Mutating a nanobody against Pcc1

An arginine stands out from a helix of Pcc1, a transcription factor from Euryarchaeota, with acidic residues and a patch of leucine and isoleucine nearby. The binder facing it is a 123-residue nanobody. All structures and outcomes here come from computation, and none from measurement.

Target: MKDAHIEIVYIHEKAKDIERLLRIEEDSSPFYKTKSQIKTEGNILKIEIESEDIPALRGSFNTFMNWLMAIEEGMKL

Starting nanobody: QVQLVESGGGLVQAGGSLRLSCAASESISSFVDVGWFRQAPGPEREFVATILGKTNPPYYRNSVKGRFTISRDNAKNTVYLQMNNMKPEDTAVYYCAAIVDDETVRPSEYDYWGQGTQVTVSS

The predicted pose of the binder on its target:
């Protein structure tokens, strides 16, 4: 049995607002074959992604990175 | 207790423009978030645009960036969605929504929703 995890740690004073936008994007574009969790504590945003399917894990990681790029541009971070 | 009423929907040709309005029964400056969502035929409601709190610029779904503009007029207590260069895939029922609690943000967790206004884009 294989299971792979990725954790993205993003540190910013607007971490809570970034989490809210990530959740909005995720709710509009649900993943299949992967599980994800988004948590914020203070200025620390953590995104955990898990899958038994490596291509799916790579796809979800790329999607979260694309969302972070869009959020940085939109919020002028 | 808060009421949101959308207006401005209708039929428009591809490439055309519409402006949606969302009138609120209470001051929109006191909401944590205000935003627009849409639902095409099918089960999923999708995000379109939002203004988070008072200090952030508007944020857009990637497919509408550069074409749609969310704004608000606090004096008129109204949120707007200006939709330009419209495409058939923009056809949907558009909903205005607001959040007064910032602990979790999800479409199903929005506190207040309008009744929706139909937007149809023909070829």
């Amino acid at each position: 049995m294989k299971d792979a995890h990725i954790e993205i740690v993003y540190i910013h004073e607007k971490a809570k607002d970034i989490e809210r936008l990530l959740r909005i994007e995720e709710d509009s574009s649900p993943f299949y074959k992967t599980k994800s969790q988004i948590k914020t504590e203070g200025n620390i945003l953590k995104i955990e992604i898990e899958s038994e399917d490596i291509p799916a894990l790579r796809g979800s990681f790329n999607t979260f990175m694309n969302w972070l790029m869009a959020i940085e541009e939109g919020m002028k971070l | 207790q808060v009421q949101l009423v959308e207006s401005g929907g209708g039929l428009v040709q591809a490439g055309g423009s519409l402006r949606l309005s969302c009138a609120a029964s209470e001051s929109i400056s006191s909401f944590v978030d205000v935003g627009w969502f849409r639902q095409a035929p099918g089960p999923e409601r999708e995000f379109v645009a939002t203004i988070l709190g008072k200090t952030n610029p508007p944020y857009y779904r990637n497919s509408v960036k550069g074409r749609f503009t969310i704004s608000r007029d606090n004096a008129k207590n109204t949120v707007y969605l200006q939709m330009n260069n419209m495409k058939p895939e923009d056809t949907a029922v558009y909903y205005c929504a607001a959040i007064v609690d910032d602990e979790t943000v999800r479409p199903s967790e929005y506190d207040y929703w309008g009744q929706g206004t139909q937007v149809t884009v023909s070829s």

Numbering runs sequentially along each chain, without an antibody scheme. At the start, binder Asp33 forms a salt bridge with that arginine, target Arg20. CDR2 reaches target Asp17, Leu21, Glu25 and Met75, while CDR3 and framework Phe47 meet the target around Ile24, Asp27 and Ser28. Each mutant is made from the parent, the best design so far.

1. Valine goes in place of Leu52, a CDR2 residue resting on target Asp17, Arg20 and Leu21, and leucine in place of CDR3 Ile99, which has no lasting contact. Predicted affinity increases, and this mutant becomes the parent. Val52 keeps the same partners, Leu99 grazes Arg20, and binder Tyr59 gains target Ala70. The fit may be snugger, though neither mutation can be credited alone.

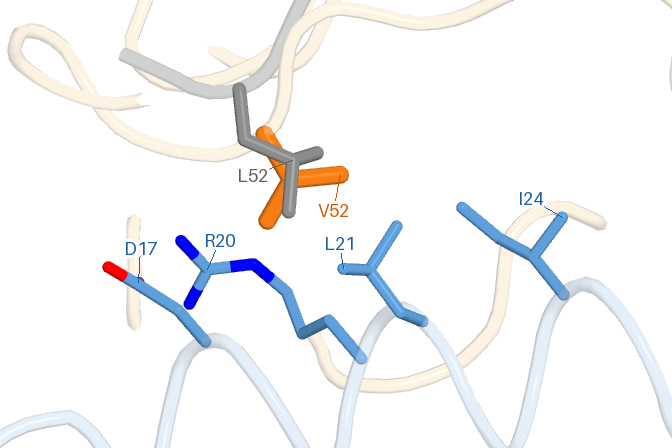
Valine in place of Leu52 near target Asp17, Arg20, Leu21 and Ile24, with the old side chain gray, the new one orange and target residues blue. Each close-up shows one of several predicted models, with close polar atoms joined by dashes; the text follows the consensus of the predictions, so the two can differ.

2. Arginine goes in place of CDR2 Pro57, which lies on target Met75, and histidine in place of CDR3 Pro107, which lies on target Ile24 and Asp27. Predicted binding falls far short of the parent's. No reliable pose emerges; losing the prolines may loosen both loops.

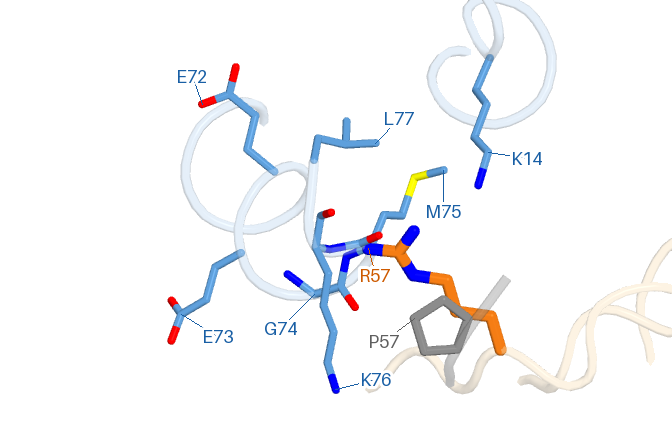
Arginine in place of Pro57, laid onto the parent's pose, near target Lys14, Met75 and Lys76.

3. Aspartate goes in place of CDR2 Asn56, which hydrogen-bonds to target Lys14 and Asp17. Leucine goes in place of CDR3 Arg106, which pairs with target Glu26 and Asp27 but sits near Arg23. Binding is likely to be poorer, so the parent stays. Asp56 forms a salt bridge with Lys14 but faces the like charge of Asp17, Leu106 only brushes Arg23, and binder Val52 loses Arg20. Repulsion and the lost salt bridges could both contribute.

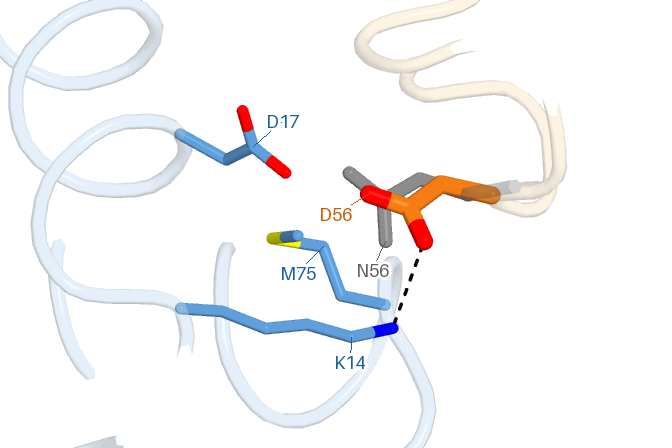
Aspartate in place of Asn56, near target Lys14, Asp17 and Met75.

4. In CDR2, tyrosine goes in place of Thr50, which touches target Ile24, and aspartate in place of Thr55, which has no stable partner. Computed affinity rises, and both mutations are carried forward. Tyr50 spans target Leu21 and Ile24, Asp55 just reaches target Lys14, and binder Pro57 gains target Lys76. Wider hydrophobic cover or the acid near a lysine may help.

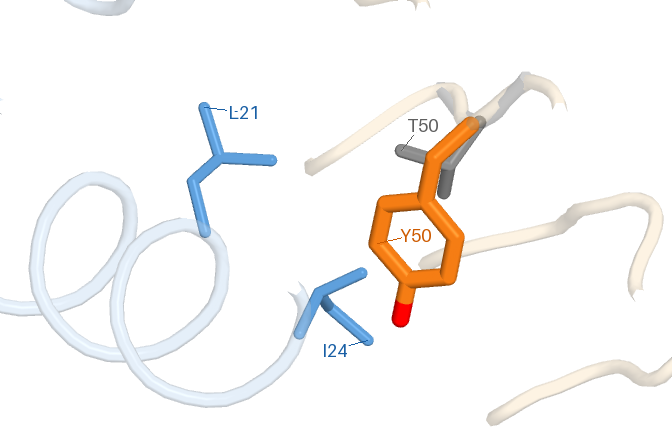
Tyrosine in place of Thr50, near target Leu21 and Ile24.

5. Arginine goes in place of both Pro57, which touches target Met75 and Lys76, and CDR2 Tyr59, which lies on target Leu21, Glu25 and Ile71 and hydrogen-bonds to Glu25. The complex is predicted to form far less readily, and its geometry is uncertain. Long, charged side chains probably suit this largely nonpolar patch poorly.

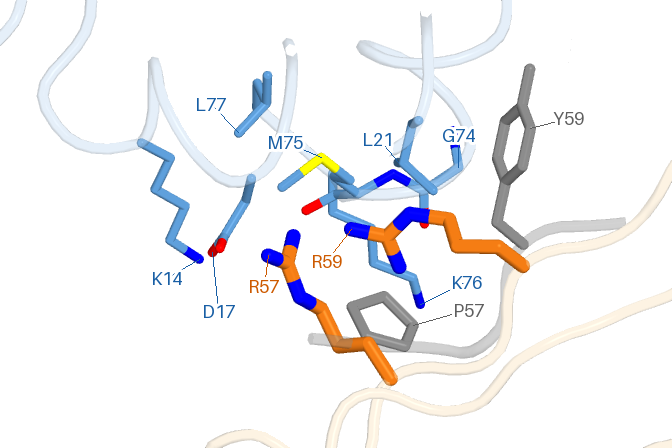
Arginines in place of Tyr59 and Pro57, laid onto the parent's pose, near target Lys14, Leu21, Met75 and Lys76.

6. Leucine goes in place of CDR2 Gly53, which grazes target Arg20, and proline in place of CDR3 Asp102, which grazes target Lys16 and Arg20. This form is modelled to perform much worse than the parent, with no dependable placement. Either mutation could distort its loop, and proline also removes an acid near basic residues.

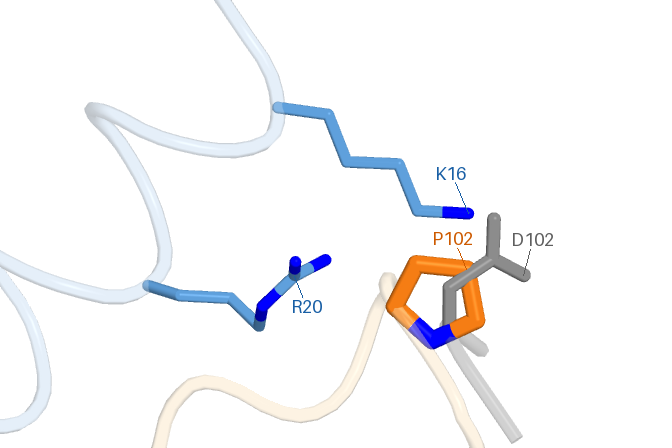
Proline in place of Asp102, laid onto the parent's pose, near target Lys16 and Arg20.

7. Isoleucine goes in place of Tyr59, the partner of target Leu21, Glu25 and Ile71, and asparagine in place of CDR3 Val105, which rests on target Arg23. Predicted affinity drops steeply, and the pose is unresolved. Isoleucine offers neither a broad ring nor a hydroxyl for Glu25, though Asn105 may share the blame.

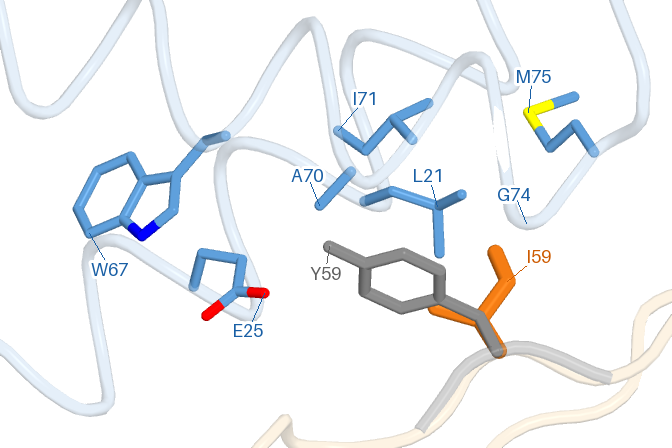
Isoleucine in place of Tyr59, laid onto the parent's pose, near target Leu21, Glu25 and Ile71.

8. Leucine goes in place of CDR2 Pro58, which skims target Gly74, and glutamate in place of CDR3 Tyr110, which skims target Ile24. In prediction, the mutant underperforms the parent by a wide margin and finds no convincing pose. Such faint contacts do not explain the loss; these residues may support loop shape.

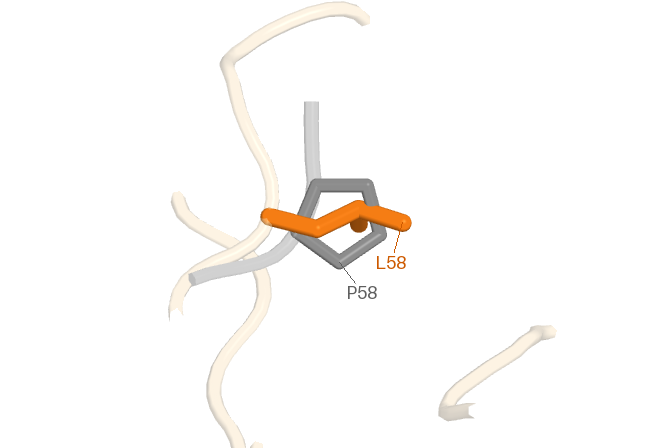
Leucine in place of Pro58, laid onto the parent's pose, with no target residue close enough to draw.

9. Threonine goes back in place of Tyr50, which covers target Leu21 and Ile24, and phenylalanine in place of Tyr110, at the edge of Ile24. Binding is likely to be comparable, and the parent is kept. Thr50 only brushes the patch, Phe110 settles onto Ile24, and binder Arg106 and Pro107 lose target Asp27. One ring may compensate for the other, or Tyr50 may add little.

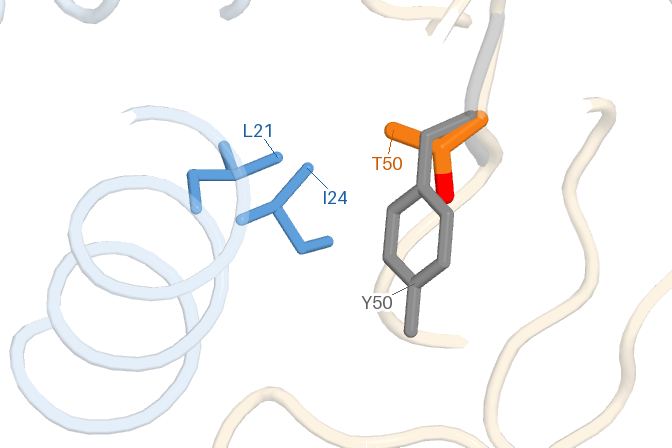
Threonine in place of Tyr50, near target Leu21 and Ile24.

10. Leucine goes in place of CDR1 Val32, which grazes target Arg20, and asparagine in place of CDR3 Ser108, which has no regular contact. Predicted affinity increases, making this the new parent. Leu32 lies against Arg20, binder Asp102 gains a salt bridge to it, and Asn108 hydrogen-bonds to target Asp27, which binder Arg106 releases. Enclosing Arg20 with both carbon and acid is a plausible source of the gain.

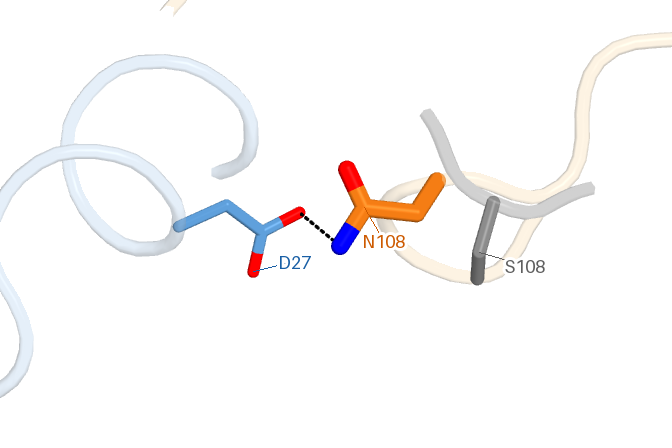
Asparagine in place of Ser108, near target Asp27.

11. Serine goes in place of CDR1 Asp33 and asparagine in place of Asp102; both aspartates form salt bridges with target Arg20. The modelled complex forms far less readily, with no trustworthy pose. Arg20 probably needs a negative partner, although the two acids' shares cannot be separated.

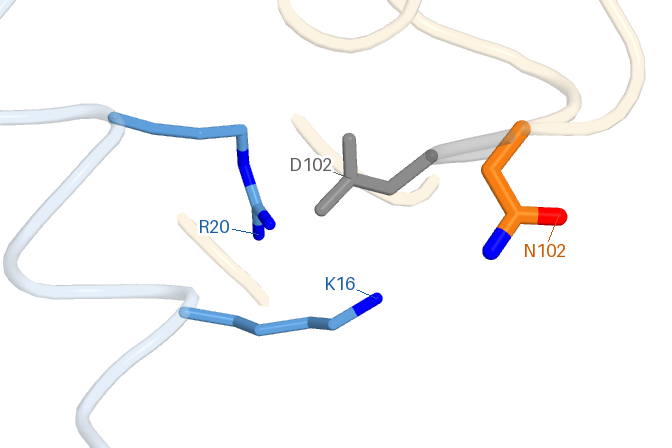
Asparagine in place of Asp102, laid onto the parent's pose, near target Lys16 and Arg20.

12. In CDR3, tyrosine goes in place of Glu109, which has no persistent contact, and phenylalanine in place of Tyr110, which brushes target Ile24. This form is predicted to perform better and becomes the parent. Tyr109 stays clear of the target and Phe110 still only brushes Ile24. Binder Tyr59 regains target Ala70, while Asn108 loses its hydrogen bond. The contacts leave the improvement unexplained.

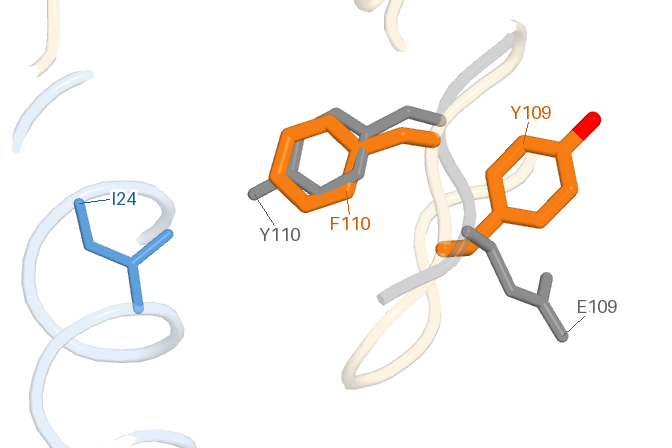
Tyrosine in place of Glu109 and phenylalanine in place of Tyr110, with target Ile24.

13. Phenylalanine goes in place of Tyr50, which spans target Leu21 and Ile24, and tyrosine in place of Pro107, now only lightly touching target Asp27. Computed affinity decreases relative to the parent. Phe50 keeps only Ile24, and Tyr107 finds no lasting partner. Thinner cover of Leu21 or a less rigid CDR3 may be responsible.

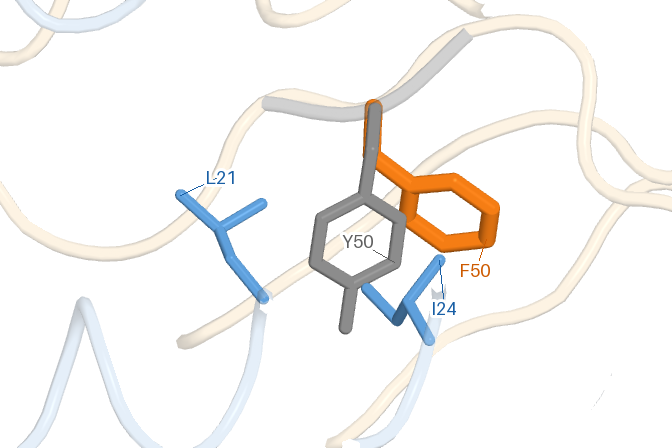
Phenylalanine in place of Tyr50, near target Leu21 and Ile24.

14. Threonine goes in place of Tyr50, over target Leu21 and Ile24, and valine in place of Asn56, which hydrogen-bonds to target Lys14 and Asp17. Predicted binding trails the parent's badly. Thr50 holds only Ile24, Val56 rests on target Asp17 and Met75 without hydrogen bonds, and binder Leu32 and Asp33 pack less against target Arg20. Since Thr50 is tolerated in mutant 9, Val56 is the likelier cause, though the parents differ.

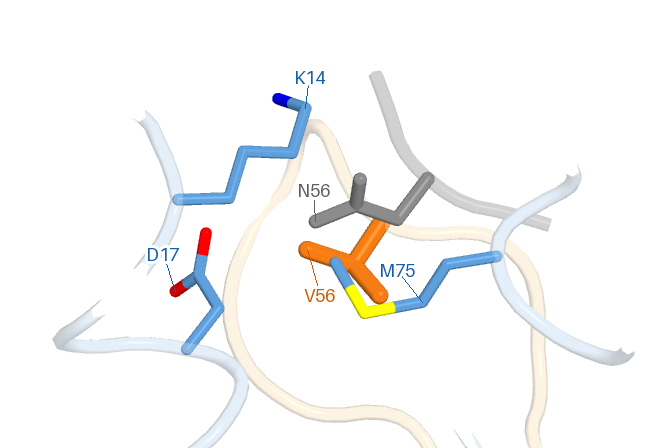
Valine in place of Asn56, near target Lys14, Asp17 and Met75.

15. Phenylalanine goes in place of Tyr50, on target Leu21 and Ile24, and isoleucine in place of Pro57, on target Met75 and Lys76. Binding is expected to be poorer. Phe50 loses steady contact, and Ile57 touches target Lys14 and Met75. Binder Asp55 gains a salt bridge to Lys14, but Asn56 loses its hydrogen bond there and Val52 leaves target Arg20, suggesting that CDR2 shifts.

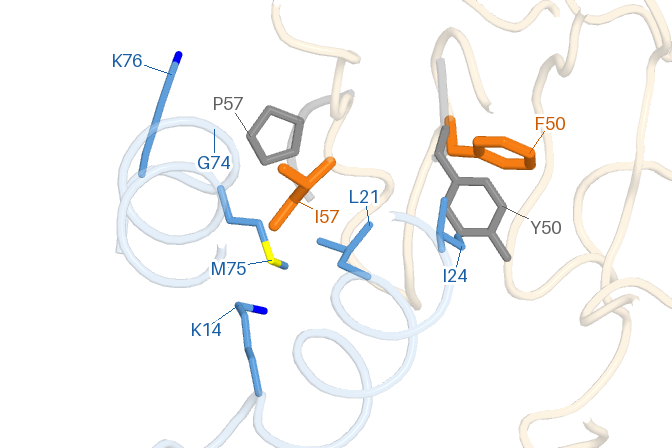
Isoleucine in place of Pro57 and phenylalanine in place of Tyr50, near target Lys14, Leu21, Ile24 and Met75.

16. Leucine goes in place of Tyr59, which touches target Leu21, Glu25, Ala70 and Ile71, and asparagine in place of Pro107, which skims target Asp27. Predicted affinity falls sharply, and no clear pose remains. As with isoleucine, hydrophobicity alone seems insufficient at position 59, though the lost proline may also matter.

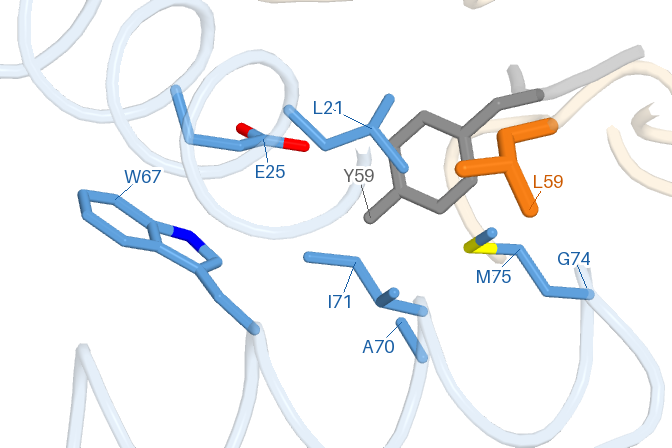
Leucine in place of Tyr59, laid onto the parent's pose, near target Leu21, Glu25, Ala70 and Ile71.

17. Threonine goes in place of Pro57, against target Met75 and Lys76, and tyrosine in place of Leu99, which grazes target Arg20. The complex is computed to form much less readily and cannot be placed with confidence. CDR2 may need the proline's rigidity, or Tyr99 may crowd its neighbors.

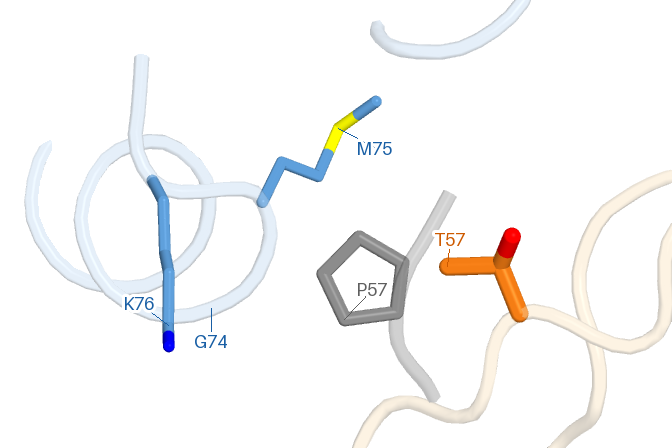
Threonine in place of Pro57, laid onto the parent's pose, near target Gly74, Met75 and Lys76.

18. Glutamine goes in place of Leu99, at the edge of target Arg20, and glutamate in place of Val105, which now has no stable contact. This form is predicted to perform far worse. Gln99 loses touch with the target, Glu105 approaches target Glu19, and binder Asp102 loses its salt bridge to Arg20. Repulsion between the glutamates may displace CDR3.

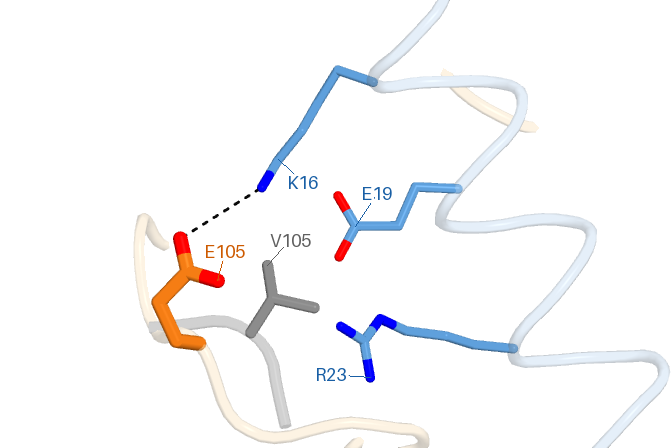
Glutamate in place of Val105, near target Lys16, Glu19 and Arg23.

19. Phenylalanine goes in place of Leu32, which lies on target Arg20, and leucine in place of Tyr50, on target Leu21 and Ile24. Modelled affinity decreases relative to the parent. Phe32 makes no lasting contact, Leu50 keeps only Ile24, and binder Asp102 loses its salt bridge to Arg20. The ring may be too bulky to sit beside that arginine.

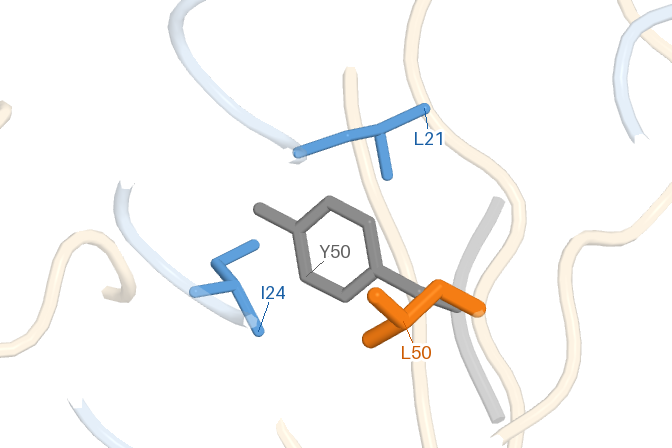
Leucine in place of Tyr50, near target Leu21 and Ile24.

The best design overall is mutant 12, with a confidently modelled interface and far better predicted binding than the start. It carries Leu32, Tyr50, Val52, Asp55, Leu99, Asn108, Tyr109 and Phe110.

Final nanobody: QVQLVESGGGLVQAGGSLRLSCAASESISSFLDVGWFRQAPGPEREFVAYIVGKDNPPYYRNSVKGRFTISRDNAKNTVYLQMNNMKPEDTAVYYCAALVDDETVRPNYFDYWGQGTQVTVSS

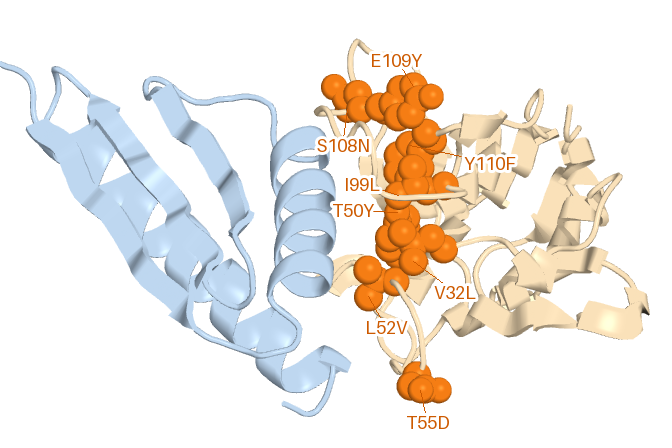
The final complex, with the target pale blue, the binder pale orange and side chains that differ from the start as orange spheres.

The predictions favor surrounding target Arg20 with acids at binder positions 33 and 102 and modest aliphatic side chains at 32 and 52. They favor a neutral hydrogen-bonding residue, Asn56, between target Lys14 and Asp17, and rigid Pro57 against target Met75. Binder Tyr59 suits the surface of target Leu21, Ala70 and Ile71 while bonding to Glu25. Binder Phe47 and, less certainly, Tyr50 supply aromatic cover for target Ile24.

Because the mutations come in pairs, these preferences are inferences. The predictions argue against neutralizing the partners of Arg20, bringing acids close to target Asp17 or Glu19, and replacing binder Tyr59 or the prolines at 57, 58 and 107.